The starting design is a nanobody (VHH) modelled against a bacterial NTF2 fold domain-containing protein, which it meets with its CDR loops and a broad stretch of framework. All structures and binding outcomes here are computed predictions, and none comes from an assay.

Target sequence: MNLSHREPSLFSKTAWAVVFALLFSSVAIAEHSYTPPQGFVPDERTAISVAEAILTPIYGSNKIRSERPFKAMLKGDVWVVSGSLPRGWGGGVAVIELRKDDGRVLRVSHGK

Starting nanobody: EVQLVESGGGLVQAGGSLRLSCVASGINQNLEGAAWYRQPPGNERDWVATIVGDETPPADSVKGRFTVSRDNAKNTLYLQMNSLEPEDTATYYCWDYDIFIWGQGTLVTVSS

A model of the two together, with the target as the first chain:
């Protein structure tokens, strides 16, 4: 990728632009990354694990443990992960929406 | 008819132990998960412990004192309660996440 150097009119400004461009060229070369074909959140088990890890510091370990088992449902490219409560329970559960491909948190809520 | 029946409650002195049982009848299925809840007099029903496959750590208030276990051959859920305190006085209920019903409860009274 060519970095266009900005040239003020004088030699010292041009020398700075060249040095800046060279530094940016060397930084752009190596990238050690992996993009999994199934996305960063490939399956239900992973979605549940990520969900609990995010929700625990928000709502507390005791509360999140009390809402197990967590269930994950894939809707399009979004994992919807929610806790469980017994029938007739008046409270809500934690819910988190995670994008399958990159793990982006789209929504976090706890009804009631 | 499918039922959950709790038993083993009673009067016990502080520092004592009790083992509660919850028997599931009228079905023969692999249980996904089950839990114990308790309702202190005049208060809301609180989560105590859950078993989903392996034991989940119990509620903070009973950690180290209460242990949940299951005997699948007998369709029975247990709650071992040690080092009982007056604050553990409650009606104890079992819940099953496969059949979505409550038991009728068993009363535990812990005297000082």
């Amino acid at each position: 990728m060519n970095l266009s150097h900005r040239e003020p009119s004088l030699f010292s400004k041009t020398a700075w632009a060249v040095v800046f461009a060279l530094l940016f060229s060397s930084v752009a070369i190596a990238e050690h990354s992996y993009t999994p074909p199934q996305g960063f959140v490939p399956d239900e088990r992973t979605a549940i694990s990520v969900a609990e890890a995010i929700l625990t510091p928000i709502y507390g370990s005791n509360k999140i443990r009390s809402e197990r088992p967590f269930k994950a449902m894939l809707k399009g490219d979004v994992w919807v992960v929610s806790g469980s409560l017994p029938r007739g329970w008046g409270g809500g559960v934690a819910v988190i929406e995670l994008r399958k491909d990159d793990g982006r948190v789209l929504r976090v809520s706890h009804g009631k | 008819e499918v039922q959950l029946v709790e038993s083993g409650g009673g009067l016990v002195q502080a520092g004592g132990s009790l083992r509660l049982s919850c028997v599931a009848s009228g079905i023969n299925q692999n249980l996904e998960g089950a839990a114990w809840y308790r309702q202190p007099p005049g208060n809301e029903r609180d989560w105590v412990a859950t078993i989903v496959g392996d034991e989940t750590p119990p509620a903070d208030s009973v950690k180290g004192r209460f242990t949940v276990s299951r005997d699948n051959a007998k369709n029975t859920l247990y709650l071992q309660m040690n080092s009982l305190e007056p604050e553990d006085t409650a009606t104890y209920y079992c819940w099953d996440y496969d059949i979505f019903i409550w038991g009728q409860g068993t009363l535990v009274t812990v005297s000082s």

Residues are numbered sequentially along each chain, not by an antibody scheme. Binder Y37, R45, W95, Y97 and W102 gather around the target loop from S84 to W89. Binder W47, T56, P57, P58 and D60 lie along the target helix bearing N62, R65 and S66, where D60 pairs with R65. Binder V52 and Y97 rest against target P69, and binder E32 forms a salt bridge with target K71.

Candidate 1 combines V52Y and P57W in CDR2, and predicted affinity increases. Y52 keeps the valine's contact with target P69 and adds a hydrogen bond to target K71. W57 gives up the proline's backbone hydrogen bond to target R65 but lies against both R65 and R68, which binder T56 no longer touches. Broad rings plausibly suit these long, positive side chains, although neither mutation can be credited alone. Both enter the parent sequence.

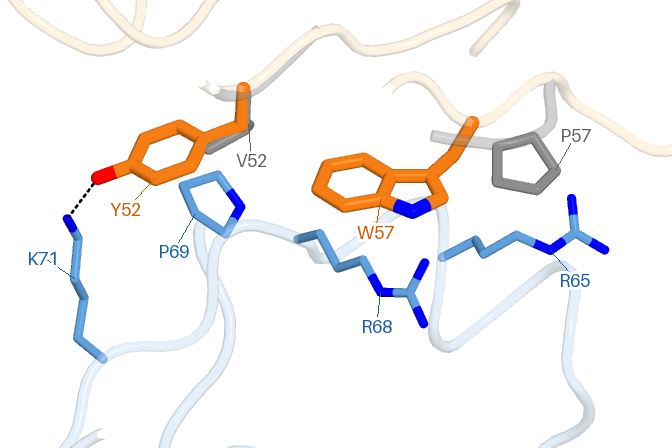
P57W and V52Y near target R65, R68, P69 and K71, with old side chains gray, new ones orange and target residues blue. Each close-up shows one of several predicted models, with close polar atoms joined by dashes; the description keeps to bonds found in a majority of the models.

Candidate 2, G33T in CDR1 with P58M in CDR2, is computed to be favorable. G33 has no consistent target contact, whereas T33 reaches target P69 as binder Y97 leaves it. Position 58 keeps its backbone hydrogen bond to target R65. Threonine may fill a small gap, but its share of the gain is not isolated. Both mutations are carried forward.

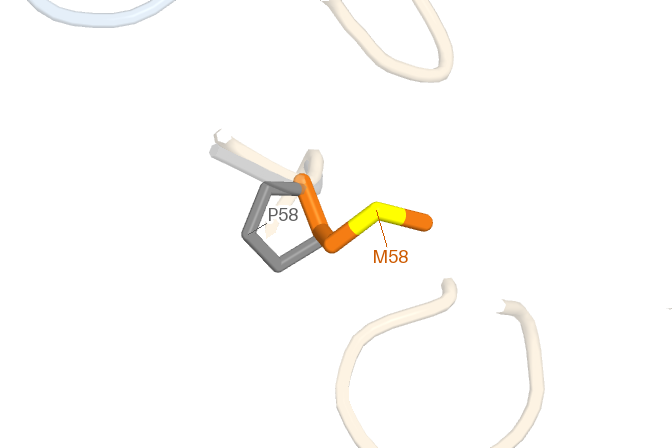
P58M, with no target residue close enough to draw.

Candidate 3 makes W95M in CDR3, and predicted binding is much weaker. The tryptophan covers target P86 and R87, while methionine reaches only P86. Binder W102 also loses its hydrogen bond to the target R87 backbone. A flexible chain probably supports this loop less well than a flat ring does, and W95 stays.

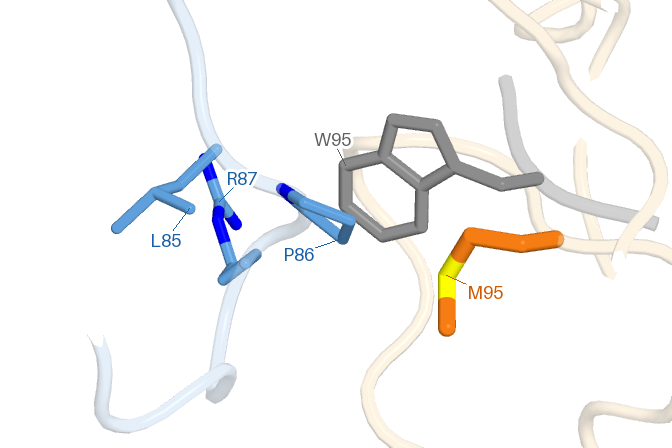
W95M beside target L85, P86 and R87.

With W57Y in CDR2 and F100D in CDR3, candidate 4 is far inferior by the score. In the parent sequence, W57 lies against target R65 and R68, and F100 meets target R87 through packing and a backbone hydrogen bond. The variant cannot be placed reliably, so its contacts are unknown. Either the smaller ring at 57 or the carboxylate at 100 could be responsible, and neither is kept.

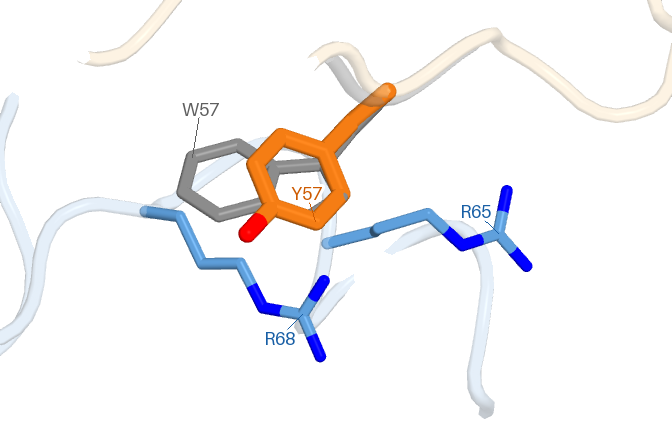
W57Y laid onto the earlier design's pose, near target R65 and R68.

Candidate 5 carries T33M, which is predicted to diminish binding. The nanobody adopts a different pose, in which M33 touches target V95 in place of the threonine's partner, P69. The longer side chain may not fit the original space. The parent sequence retains T33.

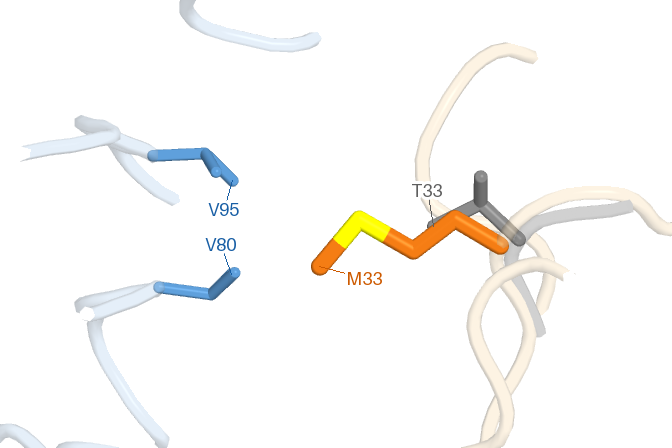
T33M near target V80 and V95, with the old binder laid onto the new pose.

In candidate 6, M58Y leaves predicted affinity about the same. Either residue hydrogen-bonds to target R65 through its backbone, an interaction that should depend little on the side chain. M58 remains.

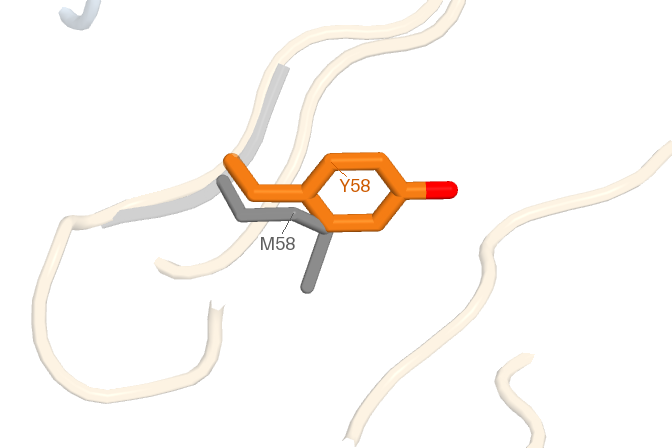
M58Y, with no target residue within drawing range.

Candidate 7 introduces W57D, and predicted affinity decreases. The aspartate still touches target R65 and R68 and even forms a salt bridge with R68. Charge pairing apparently does not repay the loss of the wide indole face, perhaps because a carboxylate is costly to strip of water. W57 stays.

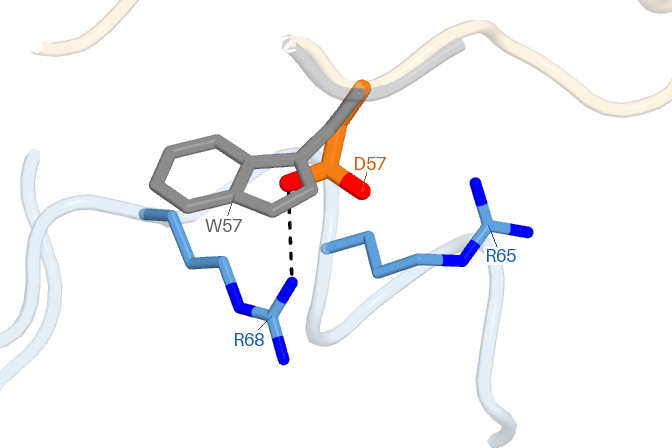
W57D beside target R65 and R68.

Candidate 8 pairs M58Y with F100D and is computed to be strongly unfavorable. No dependable pose emerges to show what becomes of M58's bond to target R65 or F100's contacts with target R87. Since M58Y alone changes little, F100D is the likely cause, even though an acid might seem a natural partner for arginine. Both are dropped.

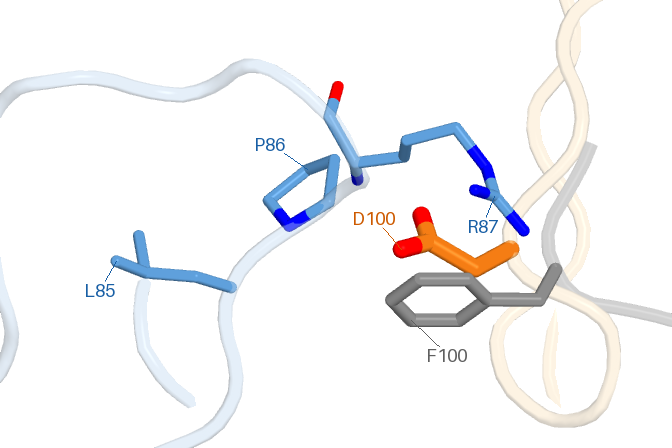
F100D laid onto the earlier design's pose, near target L85, P86 and R87.

For candidate 9, W57R, predicted binding is far weaker. The tryptophan's neighbors are target R65 and R68, so another arginine would crowd like charges together. Repulsion is a reasonable inference, though the variant's placement is too uncertain to show it. The parent sequence is unchanged.

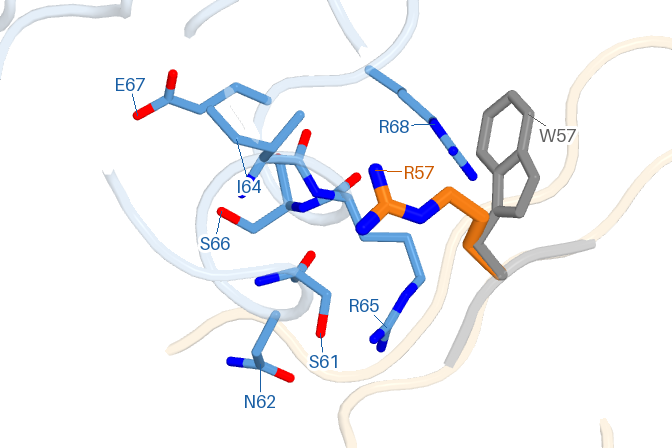
W57R laid onto the earlier design's pose, near target residues including N62, R65, S66 and R68.

Candidate 10, Q29R in CDR1 with G53D in CDR2, is inferior by the score. Neither position holds a stable contact with the target before or after mutation, so the contacts do not explain the loss. Neither mutation is kept.

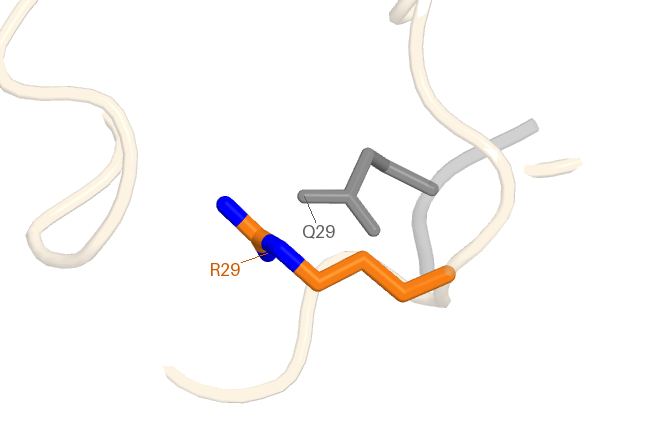
Q29R, with no target residue near enough to show.

Candidate 11 makes M58E, and predicted binding is essentially unchanged. The backbone hydrogen bond to target R65 persists, and the negative charge finds no partner. Methionine, tyrosine and glutamate thus behave alike, as expected if the main chain does the work. M58 is retained.

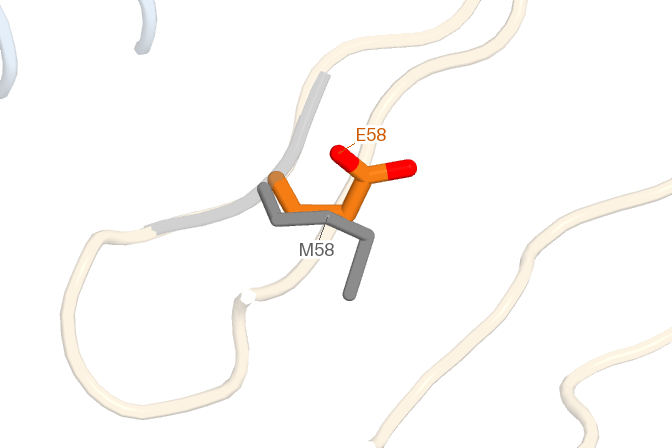
M58E, with no target residue close enough to appear.

Candidate 12 carries W95H, which is predicted to boost binding. Histidine stays against target P86 and trades the tryptophan's packing with target R87 for a hydrogen bond to that residue's backbone. Binder Y97 and F100 also gain contact with P86. Unlike methionine, this compact ring offers a rigid face with a polar edge, and it may let its neighbors settle closer. H95 joins the parent sequence.

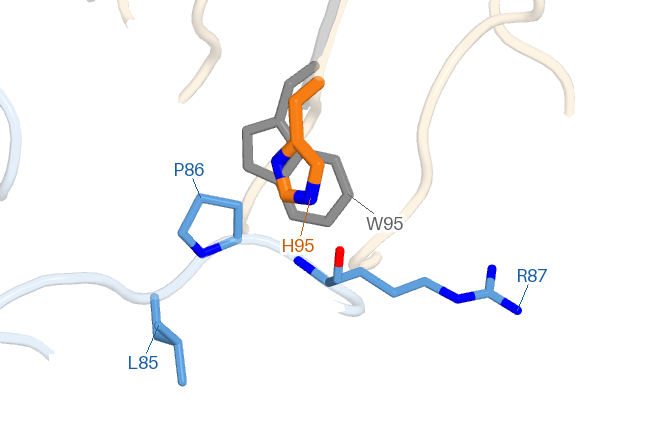
W95H beside target L85, P86 and R87.

With F100K in candidate 13, predicted affinity increases. The phenylalanine lies against target P86 and R87, whereas lysine only grazes R87, and binder H95 now packs against that arginine. Removing the ring may let the target loop seat better on H95. Given the aspartate results, charge may also matter, but no contact shows why a positive one would help. K100 is carried forward.

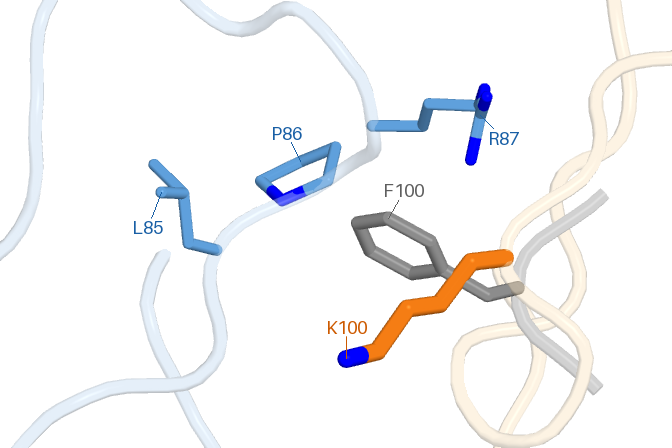
F100K beside target L85, P86 and R87.

Candidate 14, Y52M, is computed to be highly unfavorable. In the parent sequence the tyrosine spans target P69 and K71, and with methionine the nanobody has no trustworthy placement. This suggests that the flat ring provides support a flexible hydrophobic chain cannot. Y52 stays.

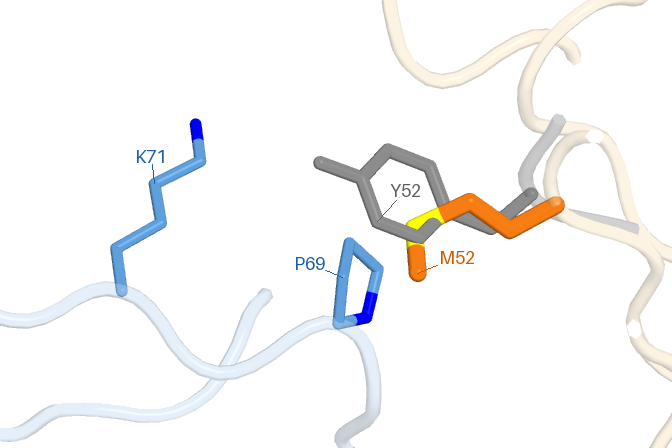
Y52M with target P69 and K71.

Candidate 15 combines T50V and Y52P in CDR2, and predicted affinity decreases sharply. T50 only brushes target R68 and P69, while Y52 rests on P69 and K71. The variant's pose is too uncertain to give new contacts. Proline removes the aromatic ring and may distort the loop, which fits the Y52M result, but T50V could contribute too. Both are discarded.

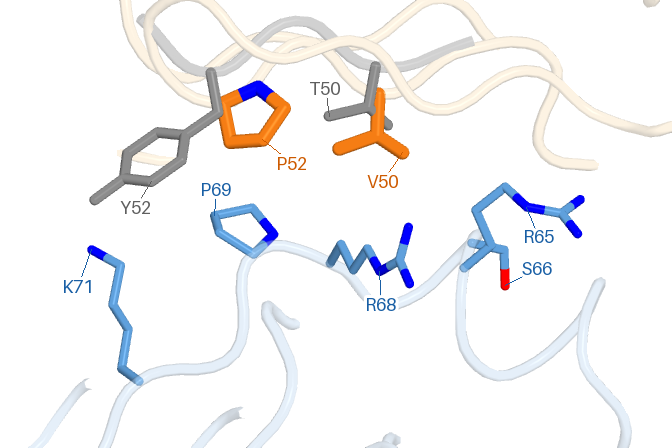
Y52P and T50V laid onto the earlier design's pose, near target R65, S66, R68, P69 and K71.

In candidate 16, Y97R in CDR3 is predicted to diminish binding. The tyrosine lies along target S84, L85 and P86. Arginine instead hydrogen-bonds to target S84 and to the backbone of S66 and R68. Binder K100 and W102 gain packing with target R87 and W89 respectively, but binder Y52 leaves target K71, and H95 loses its hold on R87. The new polar bonds seem not to make up for the disturbed packing, and Y97 remains.

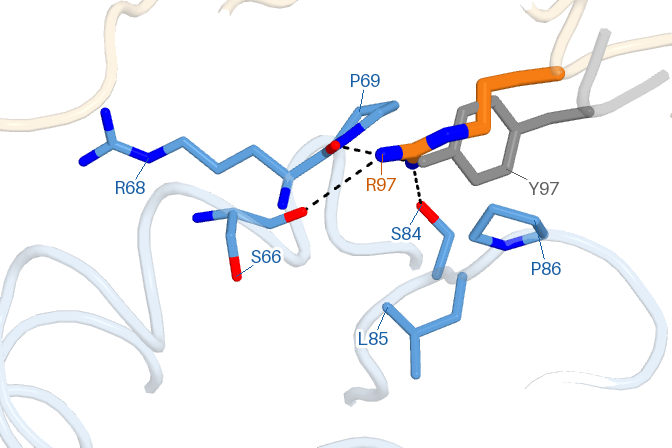
Y97R among target S66, R68, P69, S84, L85 and P86.

Candidate 17, T33P with Y97K, is far inferior by the score. P33 keeps the contact with target P69, while K97 abandons the S84 to P86 stretch to bond with the backbone of target S66 and R68. Binder K100 gains contacts with target L85 and R87. However, binder Y52 loses target K71, W57 loses target P69, and H95 loses its bond to R87. The pattern resembles Y97R, although the proline's share cannot be separated. Neither mutation is kept.

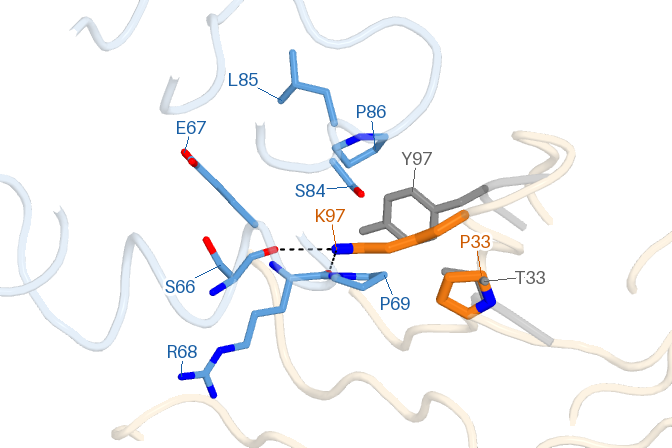
Y97K and T33P near target S66 to P69 and S84 to P86.

Candidate 18 joins A59T in CDR2 with H95V in CDR3, and predicted binding is much weaker. T59 hydrogen-bonds to target N62, which alanine only skims. V95 keeps target P86 but loses the histidine's packing and hydrogen bond with R87. Binder Y52 also leaves target K71, while K100 and W102 gain contact with target R87 and W89. Losing the ring at 95 is the likelier cause, by analogy with W95M, but this pair does not isolate it. Both are dropped.

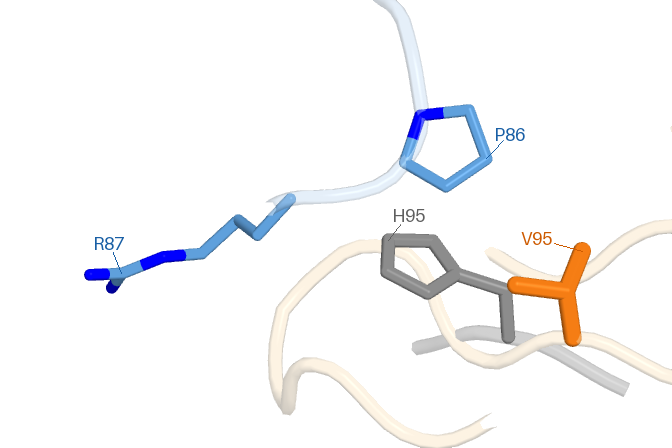
H95V beside target P86 and R87.

The best design overall is candidate 13, which carries G33T, V52Y, P57W, P58M, W95H and F100K. Its predicted binding is much stronger than that of the starting design, and its interface is modelled with confidence.

Final nanobody: EVQLVESGGGLVQAGGSLRLSCVASGINQNLETAAWYRQPPGNERDWVATIYGDETWMADSVKGRFTVSRDNAKNTLYLQMNSLEPEDTATYYCHDYDIKIWGQGTLVTVSS

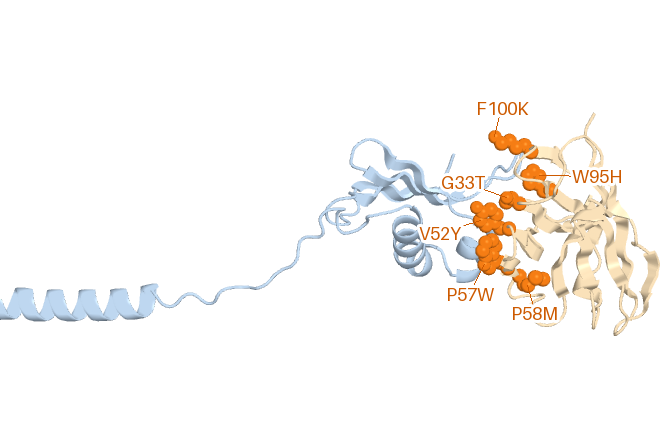
The whole final complex, with the target pale blue, the binder pale orange and side chains that differ from the start as orange spheres.

Against this target, the predictions favor rings laid over prolines and long basic side chains, secured by hydrogen bonds involving the backbone. At the target loop from S84 to W89, they favor binder Y97 for packing and a compact, hydrogen-bonding histidine at 95, supported by framework Y37, R45 and W102. Across target R65, R68, P69 and K71, they favor tryptophan at binder position 57, tyrosine at 52 and a small side chain such as threonine at 33. Binder W47 and D60 hold the target helix, although no framework contact is tested by mutation. Position 58 contributes through its backbone and tolerates varied side chains, while position 100 does better with lysine than with phenylalanine despite little direct contact.

The predictions disfavor either charge at binder position 57, methionine at 33, loss of the ring at 52 or 95, a long basic side chain at 97 and, most likely, aspartate at 100. In these models, a new salt bridge or hydrogen bond at 57 or 97 does not replace a well-seated aromatic ring.